# Reading a Copper Chaperone's Binding Face, One Mutation at a Time

What stands out most on this target? It is a strand histidine with methionines close by, on the copper chaperone PCu(A)C from Vitreoscilla filiformis, a protein family that binds copper through histidine and methionine side chains. The binder is a 67-residue minibinder.

Target sequence: MRLGDLVLDHPYVVASTTDGTVALLHMKALRNTGAQADRLLGGHSPAAAAVTLYQHTADGQGGSVMRAAAALPLPAGSELALRHGPQSAGHLMLQGLRQPLRVGDTLSITLRFEKAGEVTFDASVVRPRS

Starting binder sequence: SIADLRERMQEVIYFYTVLLFYLAFKLAESGDSGERRELIRRIRGLARELFRYLRYFDRQFRRLERQ

Where does the binder sit? That histidine is His91, and helix 1 of the binder runs past it, past Met66 and Met93, and along Leu24 and Pro128. Helix 2 lies over the loop from Ser16 to Thr21 and reaches Arg129. How are the variants compared? Each structure is a computer model, and each effect on binding is a prediction drawn from judging the modelled interface, not a measurement. Every variant is built on the template, meaning the best design so far.

## 1. Arg6Ala

Does a residue that touches nothing matter? Arg6, on helix 1 of the binder, has no steady contact with the target, and this mutation trims it to alanine.

Predicted affinity falls, so the template stays as it is. Ala6 touches nothing either. Elsewhere, binder Arg8 now packs against target Arg129, the backbone of Gly45 hydrogen-bonds to Thr18, and Glu49 packs against Ser16. These contacts do not explain the loss.

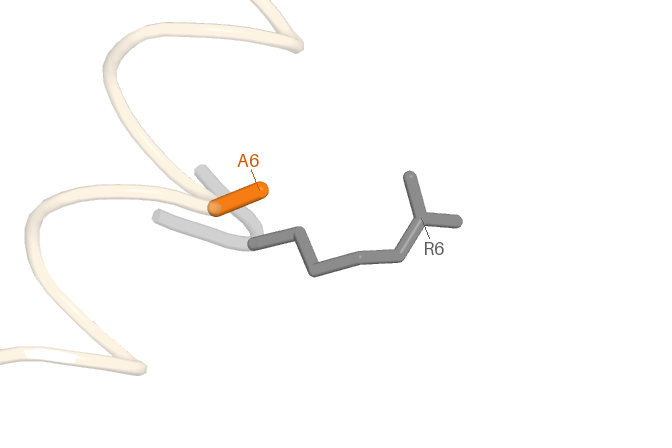
Close-up of Arg6Ala, with the old side chain gray and the new one orange; target residues are shown in blue in these views, but none is close enough to be drawn here. Each close-up shows one of several predicted models, with close polar atoms joined by dashes; the discussion ignores those that don't recur across predictions.

## 2. Tyr14Thr and Tyr53Met

Can the binder give up two tyrosines? On helix 1, Tyr14 packs against target His26, His56, His84 and Gly85 and hydrogen-bonds to His56 and His91. On helix 2, Tyr53 packs against Arg129.

The variant is predicted to bind much more weakly, and the template is kept. Thr14 reaches only Gly85, and Met53 has no steady contact. Glu11 also loses His84, and Phe21 loses Met66. Threonine is small and has no ring, which probably costs the histidine contacts, but the two mutations cannot be judged separately.

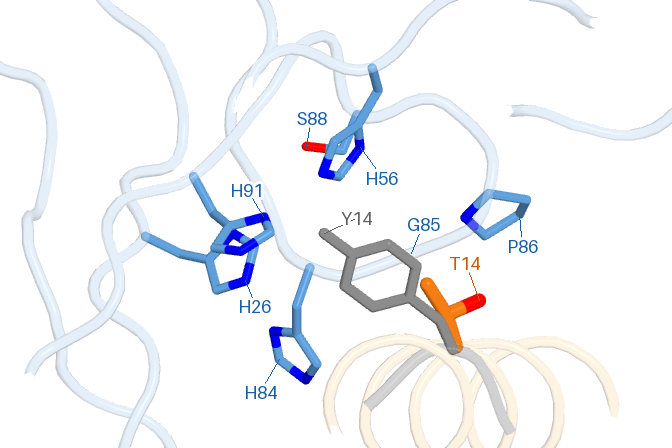
Close-up of Tyr14Thr beside target residues including His56, His84, Gly85 and His91.

## 3. Arg42Leu, Leu46Met and Glu49Lys

How much does helix 2 depend on its charges? Arg42 forms a salt bridge with target Asp19 and a hydrogen bond to Thr21. Leu46 packs against Asp19. Glu49 packs against Thr17 and Thr18 and hydrogen-bonds to Thr17, including its backbone.

Predicted affinity drops sharply, and the template does not change. The model gives no trustworthy placement for the variant, so no new contacts can be read. Losing the positive charge opposite Asp19 is a likely factor, though the three mutations came together.

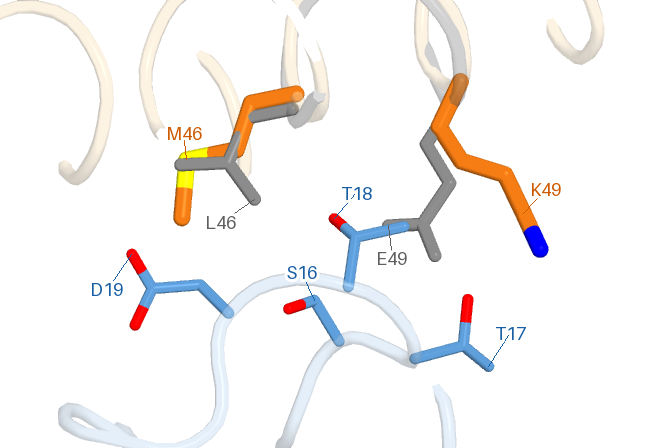
Close-up of Glu49Lys and Leu46Met, laid onto the template's pose, near target Ser16, Thr17, Thr18 and Asp19.

## 4. Tyr14Asp, Val18Ile and Phe21Pro

What if three positions along helix 1 change at once? Tyr14 has the histidine and Gly85 contacts described above, Val18 packs against target Leu24, Met66 and His91, and Phe21 packs against Met66.

The variant is predicted to bind far more weakly, so the template holds. Its placement on the target is too uncertain to interpret. Proline tends to disrupt a helix, so Phe21Pro is a plausible culprit, but nothing here isolates it.

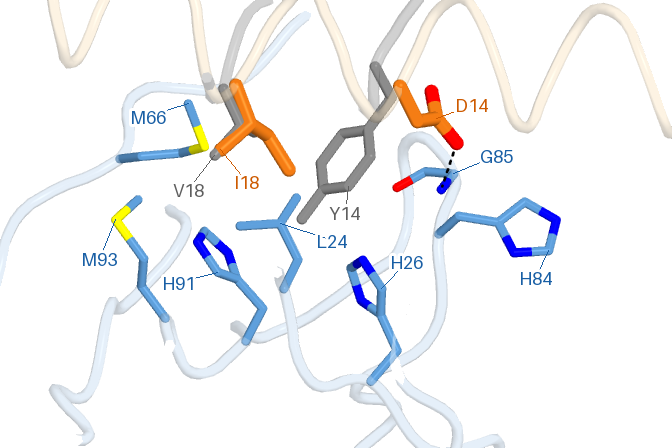
Close-up of Tyr14Asp and Val18Ile near target residues including Leu24, Met66, Gly85 and His91.

## 5. Phe21Met, Arg42Phe and Phe57Arg

Can a ring and a charge trade places on helix 2? Arg42 holds Asp19 and Thr21, while Phe57 packs against target Arg129. On helix 1, Phe21 packs against Met66.

Predicted affinity is far lower, and the template remains. Again the modelled pose is not reliable enough to yield contacts. Charge offers a likely reason: Phe42 cannot pair with Asp19, and Arg57 puts a positive charge near Arg129. How the blame divides is unknown.

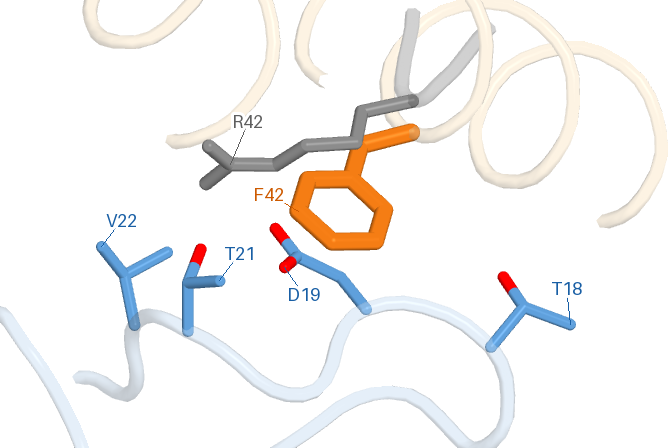
Close-up of Arg42Phe near target Thr18, Asp19, Thr21 and Val22.

## 6. Tyr16Phe

Does the hydroxyl on Tyr16 earn its place? This helix 1 residue packs against target Pro128, and the mutation removes only that polar group.

Predicted affinity rises, and this variant becomes the template. Phe16 still packs against Pro128. The backbone of Gly45 gains a hydrogen bond to Thr18 and Glu49 gains packing on Ser16, while Phe21 lets go of Met66. A fully nonpolar ring probably suits the proline better.

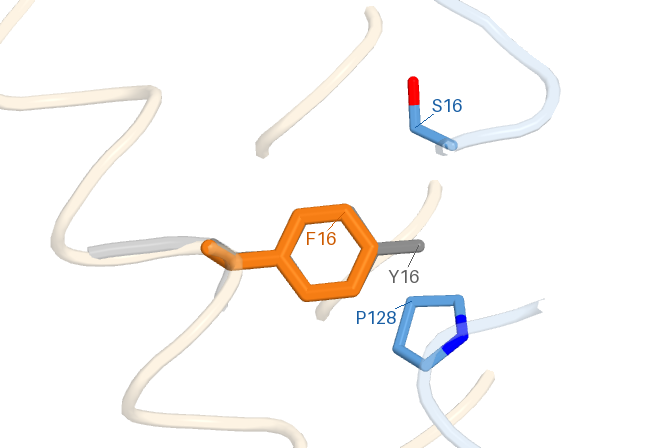
Close-up of Tyr16Phe beside target Ser16 and Pro128.

## 7. Ile2Val, Val12Ala and Tyr56His

What happens when helix 1 is trimmed and helix 2 gets a new ring? Ile2 has no steady contact, Val12 packs against target Pro128 and Arg129, and Tyr56 has no steady contact in the current template.

The variant is predicted to bind more tightly, and it takes over as the template. Ala12 now only grazes Pro128 and Arg129, and His56 packs against Ser130. Around them, Arg8 hydrogen-bonds to the backbone of Ser130 and is no longer near the like charge of Arg83. Glu11 forms a salt bridge with Arg129. Tyr53 swaps its packing on Arg129 for a hydrogen bond to the backbone of Pro128, and Tyr14 loses its bond to His91. The new pairing of opposite charges may help, but no single mutation can take the credit.

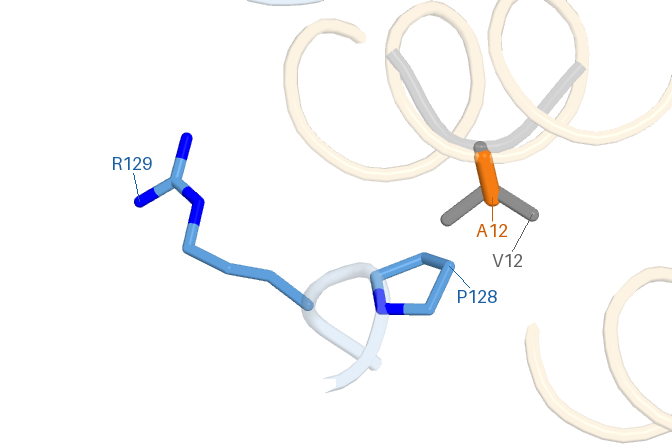
Close-up of Val12Ala near target Pro128 and Arg129.

## 8. Tyr53Met and His56Gln

Are the rings on helix 2 replaceable? Tyr53 packs against target Pro128 and Ser130 and hydrogen-bonds to the backbone of Pro128, and His56 packs against Ser130.

Predicted affinity decreases, so the template stands. Met53 keeps the packing but not the hydrogen bond, which its side chain is poorly suited to make. Gln56 hardly meets Ser130. Either change could contribute.

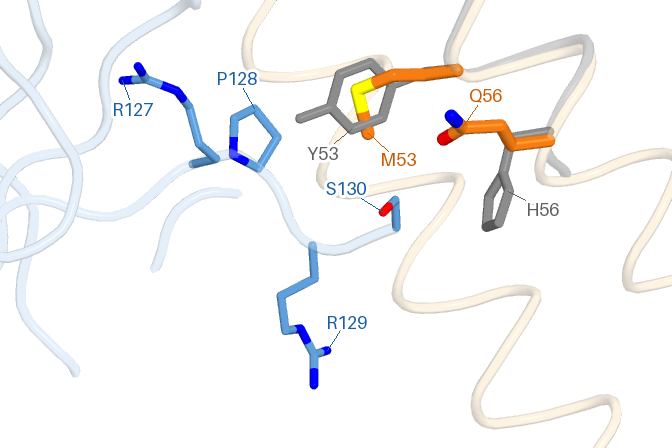
Close-up of Tyr53Met and His56Gln near target Arg127, Pro128, Arg129 and Ser130.

## 9. Leu19Arg

Will the greasy patch under helix 1 accept a charge? Leu19 packs against target Val22 and Leu24, and arginine replaces it.

The variant is predicted to bind far more weakly, and the template is unchanged. No dependable pose emerges. As the only mutation here, it carries the loss itself, probably because a charged side chain suits Val22 and Leu24 badly.

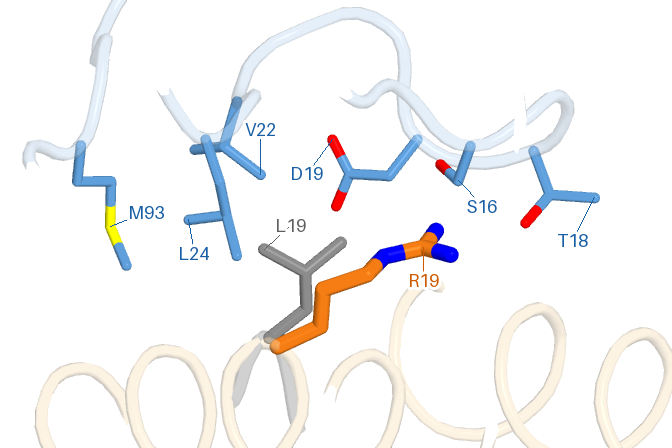
Close-up of Leu19Arg, laid onto the template's pose, near target residues including Asp19, Val22, Leu24 and Met93.

## 10. Glu49Tyr

Could an aromatic ring do the work of Glu49? This helix 2 residue packs against target Ser16, Thr17 and Thr18, and it hydrogen-bonds to both threonines and their backbones.

Predicted affinity falls steeply, leaving the template in place. Tyr49 still packs against Thr17 and Thr18, but the hydrogen bonds are gone. Glu11 gains bonds to His84 and the backbone of Arg129 and packs against Arg129, while Phe15 loses Ala15 and Ser16 and Phe16 loses Pro128. Tyrosine lacks glutamate's acidic group, which likely matters beside these polar residues.

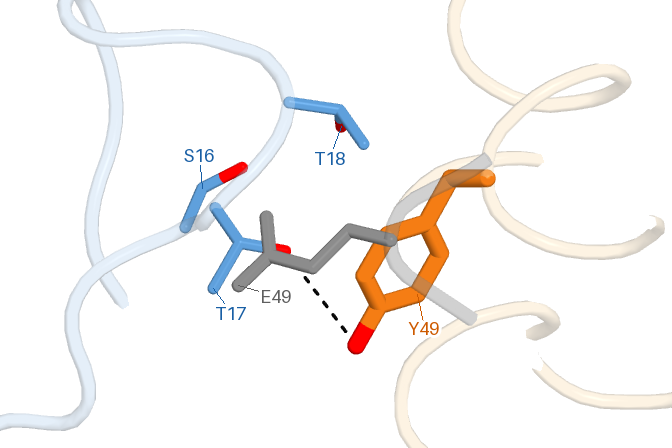
Close-up of Glu49Tyr near target Ser16, Thr17 and Thr18.

## 11. Leu46Phe

Does a larger side chain grip the loop better? Leu46, on helix 2, packs against target Asp19, and phenylalanine offers more surface.

Predicted affinity is much lower, and the template stays. Yet Phe46 packs against Ser16, Asp19 and Val22, a wider reach than before. The contacts do not explain the loss; crowding by the bulkier ring is only a possibility.

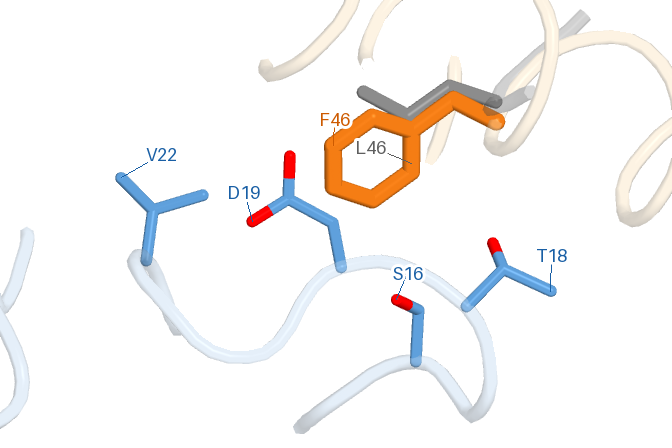
Close-up of Leu46Phe near target Ser16, Thr18, Asp19 and Val22.

## 12. Tyr14Asp and Phe21Lys

Can helix 1 trade two rings for charges? Tyr14 packs against target His26, His56, His84 and Gly85 and hydrogen-bonds to His56, while Phe21 only brushes Met66.

Predicted affinity increases, and this variant is the new template. Asp14 hydrogen-bonds to the backbone of Gly85, and Lys21 lightly touches Ser64 and Met66. A small acidic side chain can make a polar contact that takes the place of the ring's packing, a likely benefit, but the pair was changed together.

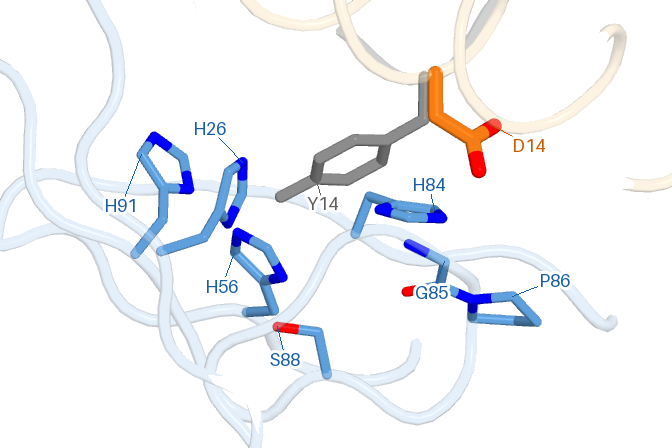
Close-up of Tyr14Asp near target residues including His56, His84, Gly85 and His91.

## 13. Arg8Lys, Val18Thr and Arg55Asp

How do three milder-looking changes add up? On helix 1, Arg8 packs against target Arg129 and hydrogen-bonds to the backbone of Ser130, and Val18 packs against Leu24, Met66 and His91. Arg55, on helix 2, has no steady contact.

Predicted affinity stays about level, so the template is retained. Lys8 packs against Arg129 and Ser130, Thr18 keeps all of Val18's neighbors, and Asp55 touches nothing. Glu11 adds packing and a backbone hydrogen bond at Arg129, and Asp14 packs against His84. The largely preserved contacts fit the flat result, though opposing effects could be hidden.

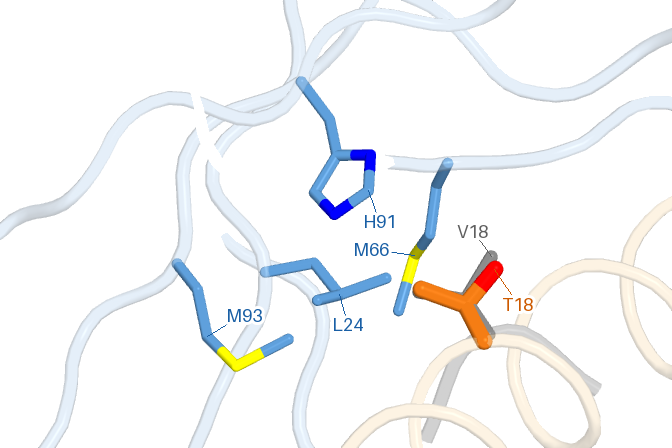
Close-up of Val18Thr near target Leu24, Met66, His91 and Met93.

## 14. Phe16Leu, Glu49Arg and Arg52Met

What if a ring goes and a charge flips? Phe16, on helix 1, packs against target Pro128. On helix 2, Glu49 packs against Ser16, Thr17 and Thr18 with its hydrogen bonds to the threonines, and Arg52 skims those threonines.

The variant is predicted to bind far more weakly, and the template survives. Its pose is not well determined. Arg49 cannot replace glutamate's acidic group, a likely part of the problem, but the shares of the other mutations are unknown.

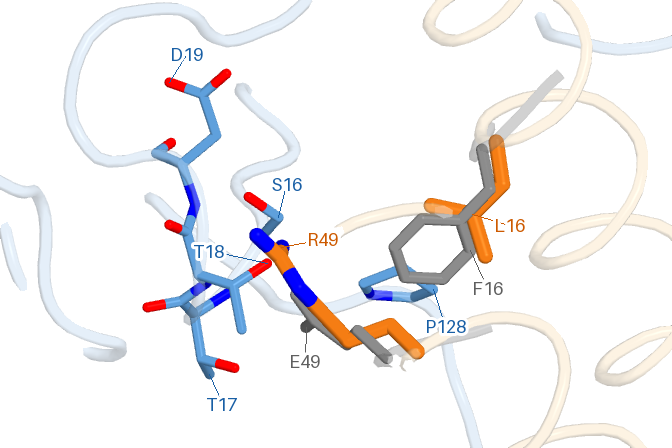
Close-up of Glu49Arg and Phe16Leu, laid onto the template's pose, near target residues including Thr17, Thr18, Asp19 and Pro128.

## 15. Arg8Lys

Is it arginine or simply a positive charge that counts at position 8? Arg8 packs against target Arg129 and hydrogen-bonds to the backbone of Ser130, and here it changes alone.

Predicted affinity is essentially unchanged, and the template is not replaced. Lys8 still packs against Arg129 but loses the hydrogen bond. Glu11 adds packing on Arg129, and Phe16 loses Pro128. The shared positive charge and long side chain may explain the tolerance.

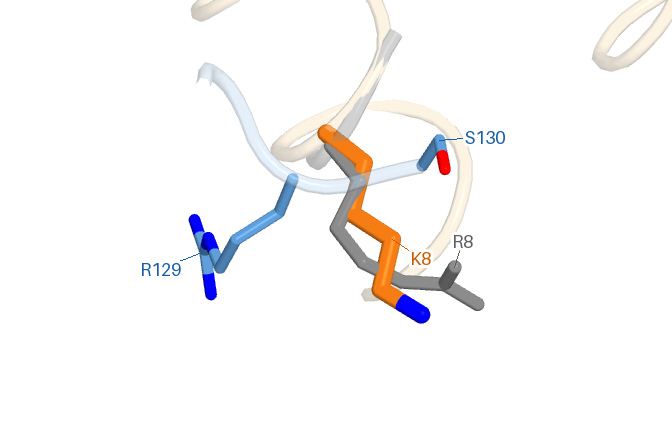
Close-up of Arg8Lys near target Arg129 and Ser130.

## 16. Val18Thr

Does Val18 need to be fully nonpolar? It packs against target Leu24, Met66 and His91, and threonine is close to it in size but carries a hydroxyl.

Predicted affinity barely moves, and the template is kept. Thr18 stays packed against Leu24 and Met66 but not His91. Similar size is the likely reason the swap is tolerated.

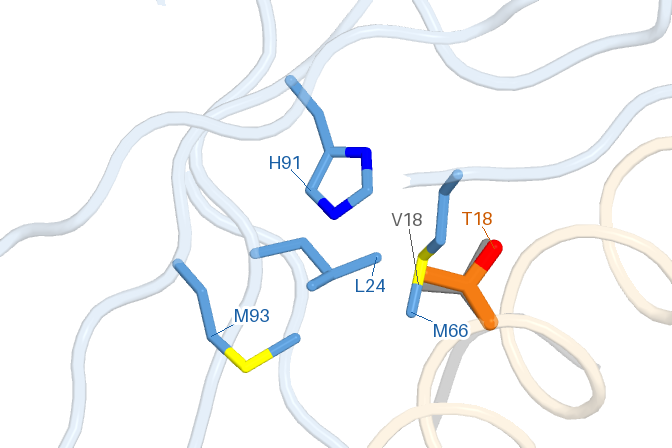
Close-up of Val18Thr near target Leu24, Met66, His91 and Met93.

## Which design comes out ahead?

The best design is the variant carrying Tyr14Asp and Phe21Lys on top of Ile2Val, Val12Ala, Tyr16Phe and Tyr56His. It is predicted to bind far more tightly than the starting design.

Final binder sequence: SVADLRERMQEAIDFFTVLLKYLAFKLAESGDSGERRELIRRIRGLARELFRYLRHFDRQFRRLERQ

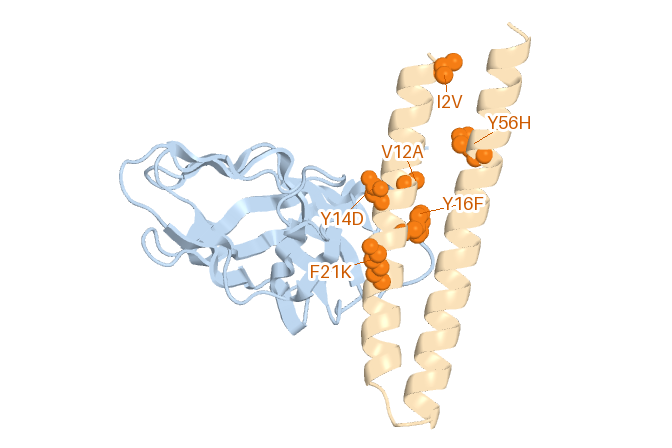
The whole final complex, with the target pale blue, the binder pale orange, and the side chains that differ from the start shown as orange spheres.

## What does this target want from a binder?

Where should helix 1 be greasy? The predictions favor leucine at 19, against Val22 and Leu24, and warn against a charge there. They favor phenylalanine over tyrosine at 16, against Pro128. Position 18 accepts valine or threonine. Phe15 also packs into this patch, but it was never varied.

Where does helix 1 want polarity? Aspartate at 14, bonding to the backbone of Gly85, appears in the best design, though its benefit was never separated from Lys21. Position 8 takes arginine or lysine, and Glu11 pairs with Arg129.

What does helix 2 need? Glutamate at 49 is the clearest demand: tyrosine alone is predicted to be costly, and lysine and arginine appear only in variants that fare badly. Leucine at 46 is favored over the larger phenylalanine. Arginine at 42, facing Asp19, looks valuable, but it was only replaced alongside other residues. The same doubt covers Tyr53 and His56 near Pro128 and Ser130.

What is best avoided? The predictions speak against charge beside Val22 and Leu24, extra bulk at 46, and loss of the acidic group facing Thr17 and Thr18. Proline within helix 1 is a sensible suspect, not an isolated one. And a residue without contacts is not automatically free to change, as Arg6 shows.